Interviewer: The target is ADP-ribosylation factor: MGNIFGNLLKSLIGKKEMRILMVGLDAAGKTTILYKLKLGEIVTTIPTIGFNVETVEYKNISFTVWDVGGQDKIRPLWRHYFQNTQGLIFVVDSNDRERVNEAREELMRMLAEDELRDAVLLVFANKQDLPNAMNAAEITDKLGLHSLRHRSWYIQATCATSGDGLYEGLDWLANQLKNKK

The starting minibinder is: SKHREIFEISMRLGEKFNSGDYTEEEIYDDYRRLAYYSGMSVDEVTFFVEDLRRVGDPESGMILILRLMLNK

Computed backbone of the complex, before any changes:
């Protein structure tokens, strides 16, 4: 039986597909961000052991999340998710000075991918509630964001546990993605 | 702004669904407001939110917010 859902979905089939990736080192707070925004009870757990990819797709938008870093053997699998990617959210632990250079290296490796050359970059400088956290200006410097060329980027200080900063980042991202058409 | 309303209503919906402290009237009022700010019809918003709730993926709130903010 054709229903309103089926007819609505068919009207959107011809729309441009858009993928948004959310990545960062393990423990940067990606899951905390997702759970802060969750819609009701979670019945599907996010795999957290090793490299795992979680994708939710609805109509013409796909959202995919995974940890960066780790073994190079897994990187070829990442290329599948780079296609049609127009937004990249990079989450960094602002309190982890020991790993911020690792985060920079993984970020720059991703941005060097040809398939991601047109993606806009949103950086969440997460865990700003911690007293010794690097502020957004320090994270900008440590990640080398000012060296990026021909890339639209934005950095937003966040506290995923309170939700502070999430609106500002998502607002910027949505406005950028609307303007890419 | 419409993006702020979309974000805040979505967060409130998630809180309501997680607590169970809501009436159907409150939820449909939120759906109507999301439709108003996103430009989607109330039927579209209703189906979209209820589908995301049923599946229960951790990413459901993120994709709701992004889809509504990006609606044309």
């Amino acid at each position: 039986m054709g229903n309103i859902f089926g007819n609505l979905l068919k009207s959107l089939i011809g729309k441009k597909e858009m993928r948004i990736l959310m990545v960062g080192l393990d423990a940067a707070g990606k899951t905390t961000i997702l759970y802060k925004l969750k819609l009701g009870e979670i019945v599907t757990t996010i795999p957290t052991i090793g490299f795992n990819v979680e994708t939710v797709e609805y109509k013409n938008i796909s959202f995919t999340v995974w940890d960066v870093g780790g073994q190079d053997k897994i990187r070829p699998l990442w290329r599948h998710y780079f296609q049609n990617t127009q937004g990249l959210i990079f989450v960094v632990d602002s309190n982890d000075r020991e790993r911020v250079n690792e985060a920079r290296e993984e970020l720059m490796r991703m941005l060097a991918e040809d398939e991601l050359r047109d993606a806009v970059l949103l950086v969440f400088a997460n865990k700003q509630d911690l007293p010794n956290a690097m502020n957004a200006a320090e994270i900008t410097d440590k990640l080398g964001l000012h060296s990026l060329r021909h890339r639209s980027w934005y950095i937003q200080a966040t506290c995923a546990t309170s939700g502070d900063g999430l609106y500002e980042g998502l607002d910027w991202l949505a406005n950028q993605l609307k303007n890419k058409k | 702004s419409k993006h702020r309303e979309i974000f805040e209503i979505s967060m409130r919906l998630g809180e309501k669904f997680n607590s169970g402290d809501y009436t159907e009237e409150e939820i449909y009022d939120d759906y109507r407001r999301l439709a108003y700010y996103s430009g989607m019809s109330v039927d579209e918003v209703t189906f979209f939110v209820e589908d995301l709730r049923r599946v229960g993926d951790p990413e459901s709130g993120m994709i709701l917010i992004l889809r509504l903010m990006l609606n044309k």

Designer: Nothing here is measured in a lab, so structures and outcomes alike are computed predictions.

Interviewer: What happens with arginine 4 to alanine and leucine 13 to tyrosine, in the binder's first helix?

Designer: Arg4 rests against the target's Tyr167, while Leu13 only grazes its Leu39. The modelled interface deteriorates sharply, leaving no reliable placement for the binder. Alanine may be too short to cover the tyrosine ring, though either substitution could be responsible.

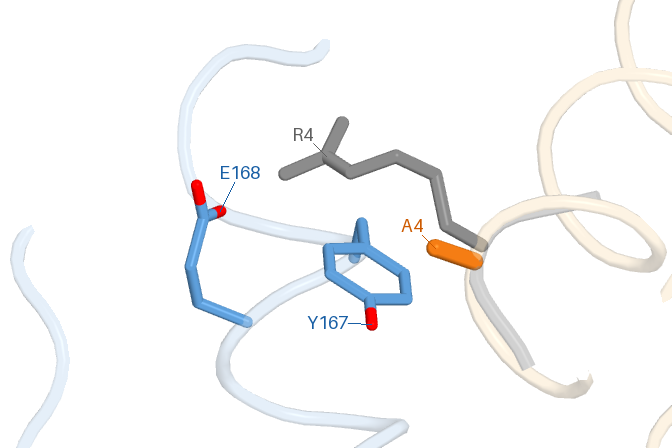
Arginine 4 to alanine on the starting pose near target Tyr167 and Glu168, with the old side chain gray, the new one orange and target residues blue. Throughout, dashed lines are the polar contacts of just the one model drawn; only those that persist from model to model count as bonds in the text.

Interviewer: What about phenylalanine 48 to isoleucine in helix 3, with isoleucine 65 to methionine in helix 4?

Designer: Phe48 lies against target Tyr58, and Ile65 brushes target Leu37 and Leu170. The pair is predicted to diminish binding greatly. No dependable complex emerges to explain why, but keeping both side chains hydrophobic is apparently not enough.

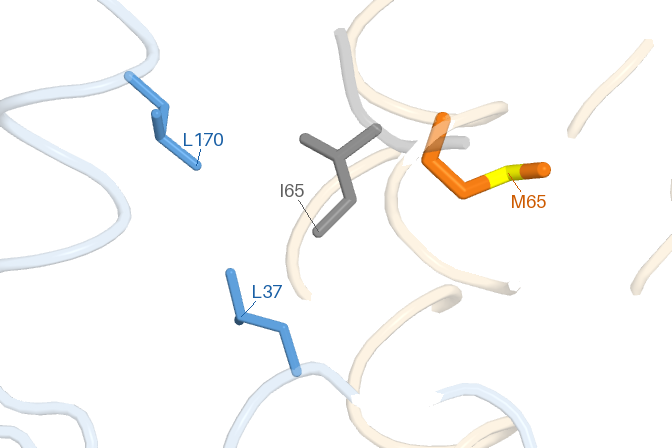
Isoleucine 65 to methionine on the starting pose, with target Leu37 and Leu170.

Interviewer: And phenylalanine 48 to leucine with aspartate 51 to glutamine?

Designer: Both original residues face target Tyr58, Asp51 only lightly. The modelled interface deteriorates badly. The replacements keep similar contacts and binder Ile63 gains one with target Phe63, but binder Asp57 loses its hydrogen bond to target Thr44. These small shifts do not explain so large a drop.

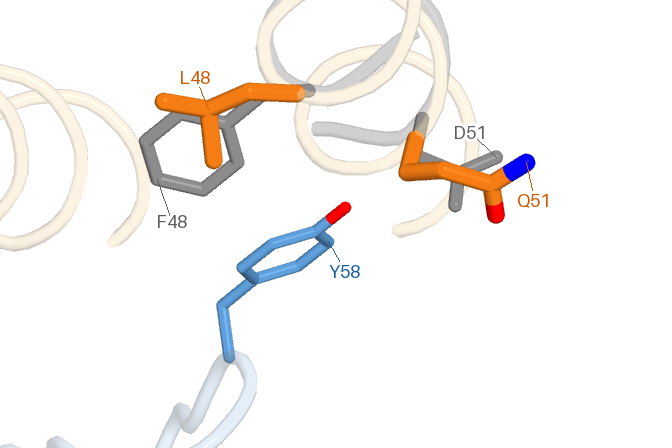
Phenylalanine 48 to leucine and aspartate 51 to glutamine, with target Tyr58.

Interviewer: At the same positions, how do phenylalanine 48 to tryptophan and aspartate 51 to phenylalanine fare?

Designer: Replacing those two neighbours of target Tyr58 is predicted to diminish binding severely, and the binder's position becomes uncertain. Two bulky rings a helical turn apart may crowd the target strand that carries the tyrosine.

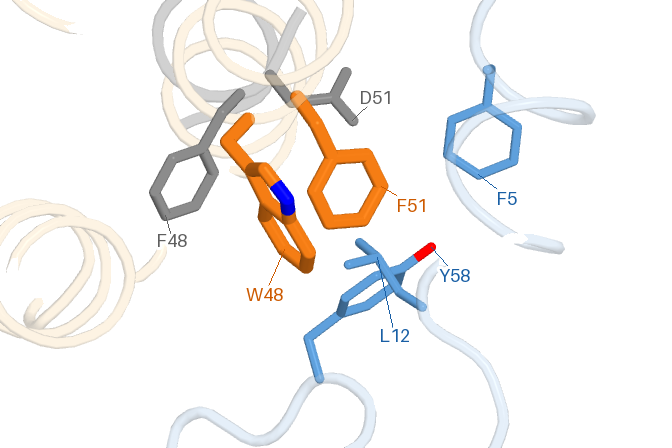
Phenylalanine 48 to tryptophan and aspartate 51 to phenylalanine, with target Phe5, Leu12 and Tyr58.

Interviewer: What comes of leucine 52 to methionine with methionine 62 to arginine?

Designer: Leu52, in helix 3, contacts target Leu39. Met62, in helix 4, nestles among target Leu34, Leu37, Phe63 and Leu170. The modelled interface deteriorates drastically, with no settled arrangement. Burying a charge in that oily pocket is a likely cause, although the arginine is not tested alone.

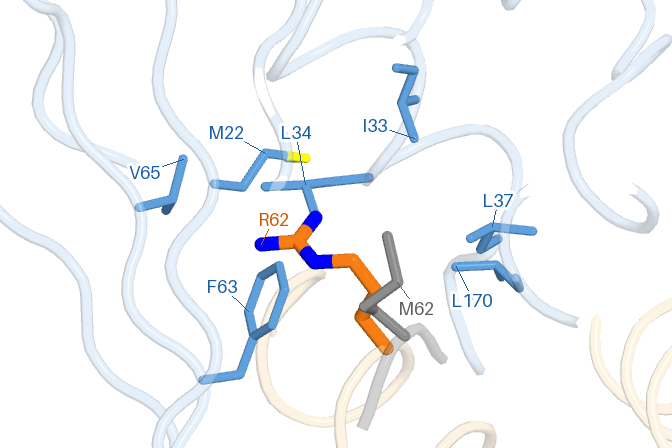
Methionine 62 to arginine on the starting pose, with target Leu34, Leu37, Phe63 and Leu170.

Interviewer: How about glutamate 44 to isoleucine with glutamate 59 to aspartate?

Designer: Glu44, in helix 3, has no consistent partner. Glu59, in helix 4, lies along target Leu34, Val56 and Phe63, near the similarly charged Glu54. Predicted binding diminishes steeply, and the docking is unreliable. Aspartate may give up packing from glutamate's longer stem while keeping the repulsion, but position 44 could also matter.

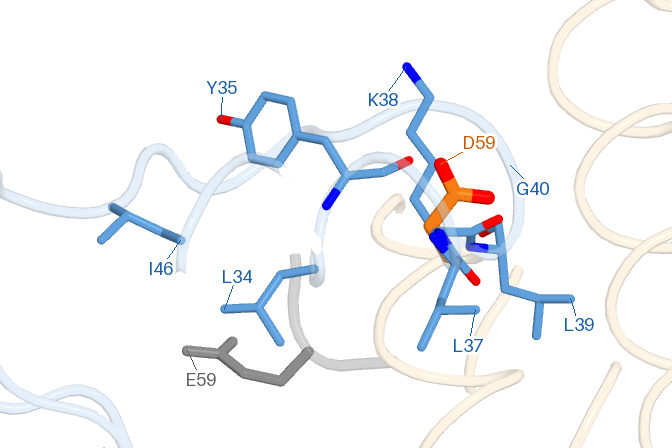
Glutamate 59 to aspartate on the starting pose, with target Leu34, Tyr35 and Leu37.

Interviewer: What does arginine 4 to isoleucine do by itself?

Designer: It removes the side chain lying on target Tyr167, and the modelled interface deteriorates greatly. No trustworthy pose remains. Arginine's reach and charge probably suit this spot, where the target's acidic Glu168 adjoins the ring.

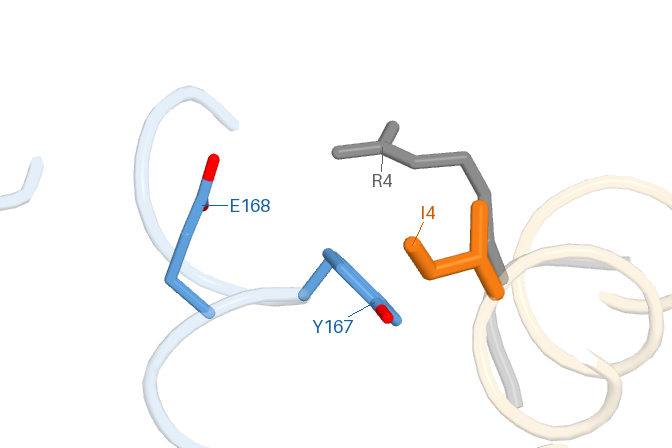
Arginine 4 to isoleucine on the starting pose, with target Tyr167 and Glu168.

Interviewer: And methionine 62 to tyrosine alone?

Designer: Met62 occupies the hydrophobic pocket around target Leu34 and Phe63. This variant is predicted to diminish binding sharply and cannot be placed with confidence. The pocket seems to prefer a flexible, nonpolar chain to a rigid ring with a hydroxyl, which also fits the arginine result.

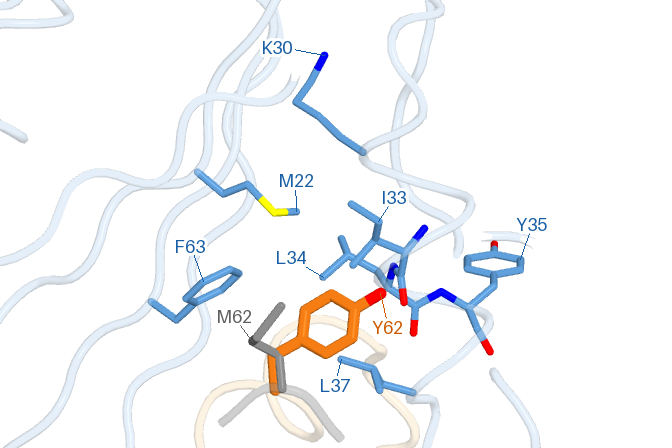
Methionine 62 to tyrosine on the starting pose, with target Ile33, Leu34, Leu37 and Phe63.

Interviewer: One turn along helix 4, what about leucine 66 to phenylalanine?

Designer: Leu66 touches target Phe63. The modelled interface deteriorates severely, and no clear binding mode survives. Both residues are hydrophobic, so the likely problem is shape: the ring may not fit between the target's strands and helix.

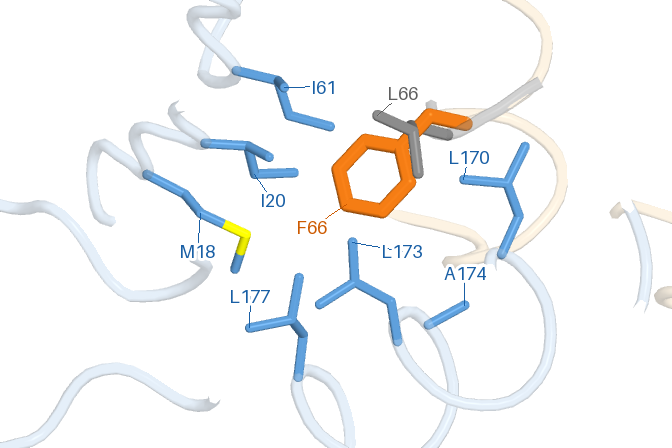
Leucine 66 to phenylalanine on the starting pose, with target Ile20, Ile61, Leu170 and Leu173.

Interviewer: What follows from arginine 4 to methionine with arginine 54 to methionine?

Designer: Arg4 covers target Tyr167, whereas Arg54, in helix 3, makes no lasting contact. Expected binding diminishes greatly, with the complex left ill defined. Methionine is long but neutral, so length alone may not suffice at position 4, though the second substitution clouds that inference.

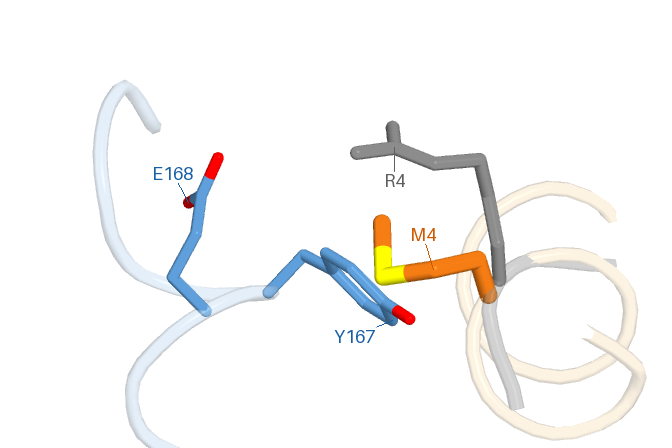
Arginine 4 to methionine on the starting pose, with target Tyr167 and Glu168.

Interviewer: And leucine 13 to phenylalanine with leucine 64 to alanine?

Designer: Both leucines meet Leu39 in a target loop, Leu13 faintly and Leu64 more fully from helix 4. The modelled interface deteriorates heavily and has no convincing geometry. Alanine may leave Leu39 uncovered, or the new ring may disturb the binder's own packing.

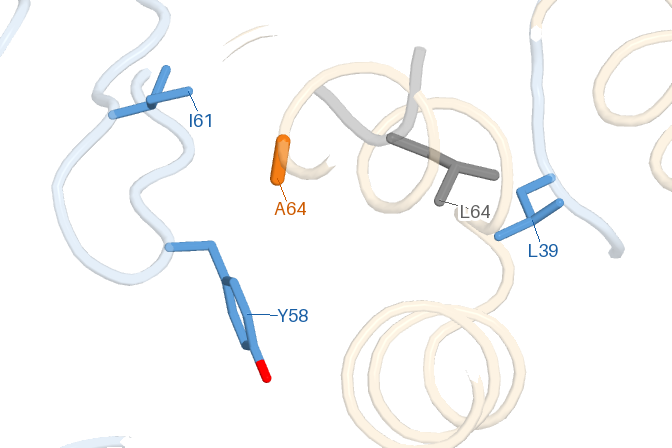
Leucine 64 to alanine on the starting pose, with target Leu39, Tyr58 and Ile61.

Interviewer: What about phenylalanine 48 to threonine alone?

Designer: Phe48 sits against target Tyr58. This substitution is predicted to boost binding greatly, and the variant becomes the baseline. Thr48 still touches Tyr58, and binder Asp51 now hydrogen bonds to that tyrosine. Binder Ile63 shifts from target Ile61 to Phe63, and binder Leu70 reaches target Met18, although the hydrogen bond to target Thr44 goes. A small polar residue plausibly lets helices 3 and 4 settle better. The earlier replacements here are all more hydrophobic, but each comes with a second substitution.

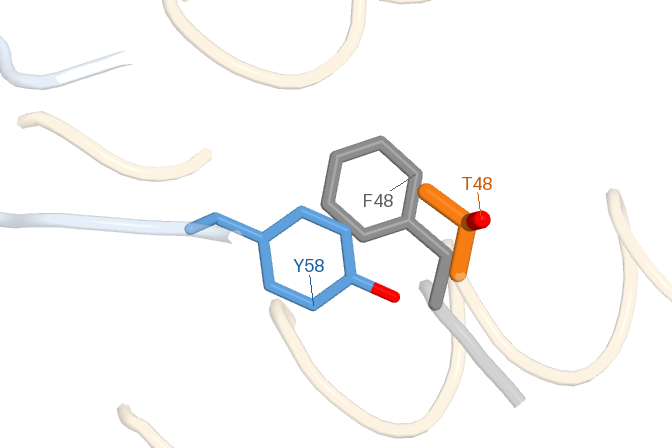
Phenylalanine 48 to threonine, with target Tyr58.

Interviewer: On that baseline, what do histidine 3 to isoleucine and glycine 14 to glutamine do?

Designer: In helix 1, His3 contacts target Tyr167 and hydrogen bonds to Asp171 and Lys178, while Gly14 skims the target loop from Lys38 to Gly40. The modelled interface deteriorates sharply, without a credible pose. Isoleucine's side chain cannot make those bonds, and glutamine may crowd the loop; either could account for it.

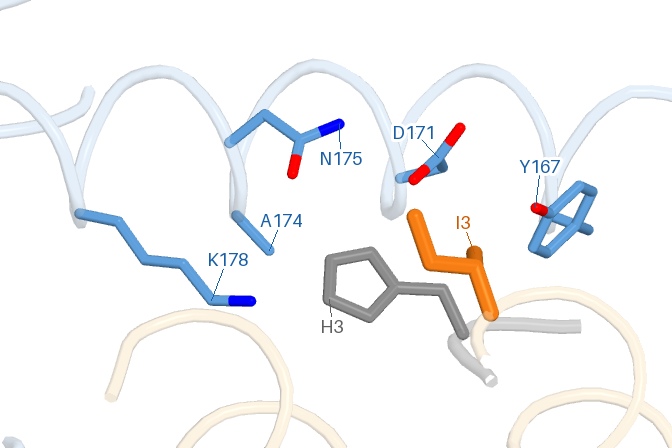
Histidine 3 to isoleucine on the baseline pose, with target Tyr167, Asp171 and Lys178.

Interviewer: How does asparagine 18 to serine compare?

Designer: Asn18, late in helix 1, lightly touches target Lys38, Gly40 and Glu41. Predicted binding is essentially unchanged, so the baseline keeps asparagine. Serine makes the same glancing contacts, suggesting that either small polar residue suits this edge.

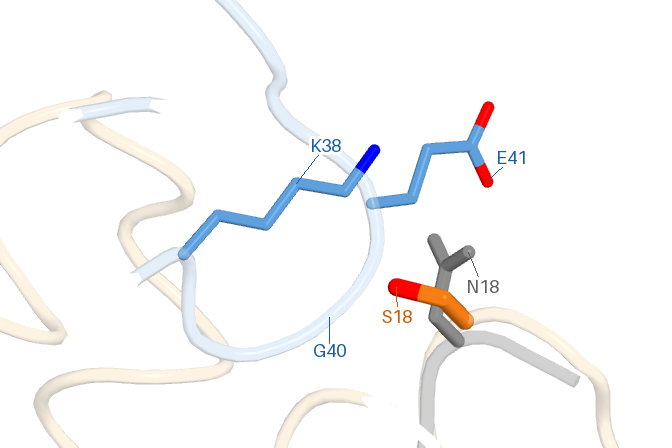
Asparagine 18 to serine, with target Lys38, Gly40 and Glu41.

Interviewer: What about phenylalanine 47 to tyrosine with glycine 56 to valine?

Designer: Phe47, in helix 3, grazes target Tyr58 and Lys59. Gly56, in the following loop, forms a hydrogen bond with target Val43, backbone to backbone. The pair is predicted to diminish binding drastically, leaving the placement doubtful. Valine may resist a loop shape that glycine adopts easily, though its effect is not isolated.

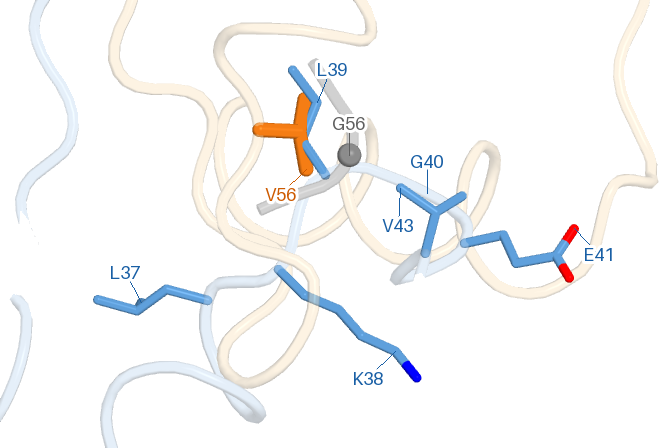
Glycine 56 to valine on the baseline pose, with target Gly40, Glu41 and Val43.

Interviewer: And aspartate 57 to leucine with lysine 72 to alanine?

Designer: Asp57, in that same loop, contacts target Val56, and the terminal Lys72 just reaches target Lys178. The modelled interface improves, and both substitutions join the baseline. Leu57 keeps the Val56 contact, and the backbone of Ala72 hydrogen bonds to Lys178. Binder Pro58 and Glu59 gain packing against target Leu34 and Glu54, respectively. Leucine probably suits valine better, and alanine may relieve repulsion between the lysines, but neither can be credited separately.

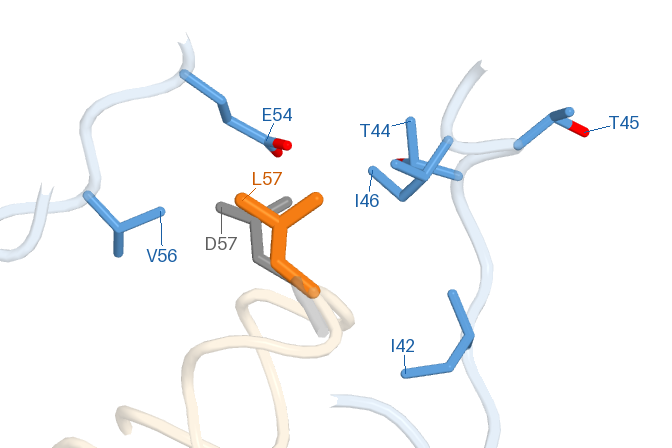
Aspartate 57 to leucine, with target Ile42, Thr44, Ile46 and Val56.

Interviewer: What happens with leucine 64 to lysine and leucine 66 to aspartate?

Designer: Leu64 leans on target Leu39, and Leu66 now sits loosely beside target Ile20, Ile61, Leu170 and Leu173. The modelled interface deteriorates greatly, with no reliable fit. Both substitutions put charges in nonpolar surroundings, where shedding water is probably costly.

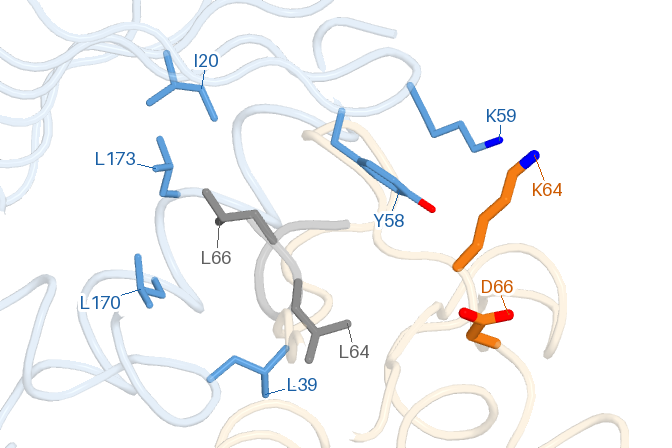
Leucine 64 to lysine and leucine 66 to aspartate on the baseline pose, with target Ile20, Leu39, Leu170 and Leu173.

Interviewer: How about phenylalanine 47 to glutamate with arginine 67 to isoleucine?

Designer: Phe47 brushes target Tyr58. Arg67, in helix 4, lies across target Tyr58 and Lys59 and hydrogen bonds to Asn60. Predicted binding holds about level, so neither substitution is kept. Ile67 contacts target Tyr58, Lys59 and Ile61 without that bond, and Glu47 skims the first two. Binder Glu44 gains a salt bridge to target Lys59, while binder Phe7 and Glu59 lose packing against target Leu170 and Glu54, respectively. The gains and losses may cancel.

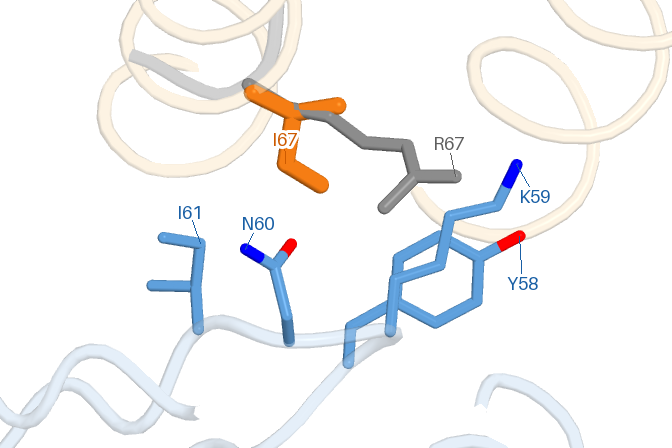
Arginine 67 to isoleucine, with target Tyr58, Lys59, Asn60 and Ile61.

Interviewer: Which design ranks highest overall?

Designer: The one carrying phenylalanine 48 to threonine, aspartate 57 to leucine and lysine 72 to alanine. Its interface is confidently modelled, and it is predicted to bind far better than the start: SKHREIFEISMRLGEKFNSGDYTEEEIYDDYRRLAYYSGMSVDEVTFTVEDLRRVGLPESGMILILRLMLNA

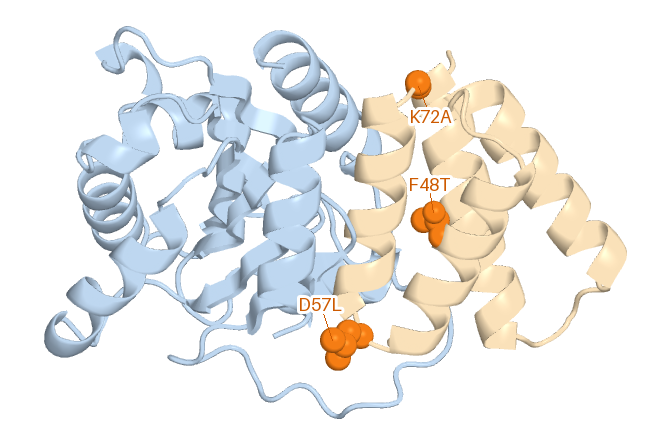
The whole final complex, with the target pale blue, the binder pale orange and side chains that differ from the start as orange spheres.

Interviewer: What does this target want from a binder?

Designer: The predictions favor a closely fitted hydrophobic centre. Flexible Met62 fills the target pocket of Leu34, Leu37, Phe63 and Leu170, supported by binder Phe7, Ile63, Met69 and Leu70, with leucines at 64 and 66. Facing target Tyr58, they favor small, polar Thr48 alongside a hydrogen bonding Asp51.

Around the edge, they favor His3 bonding to target Asp171 and Lys178, and Arg4 covering target Tyr167 while forming a salt bridge with Glu168. Gly56 supplies a backbone bond to target Val43, and nonpolar Leu57 and Ala72 are favored as a pair. Binder position 18 tolerates serine, and 47 and 67 tolerate glutamate and isoleucine together.

The predictions argue against charges or aromatic rings at binder positions 62 and 66, bulky hydrophobic residues at 48, and trading Arg4 for a nonpolar side chain.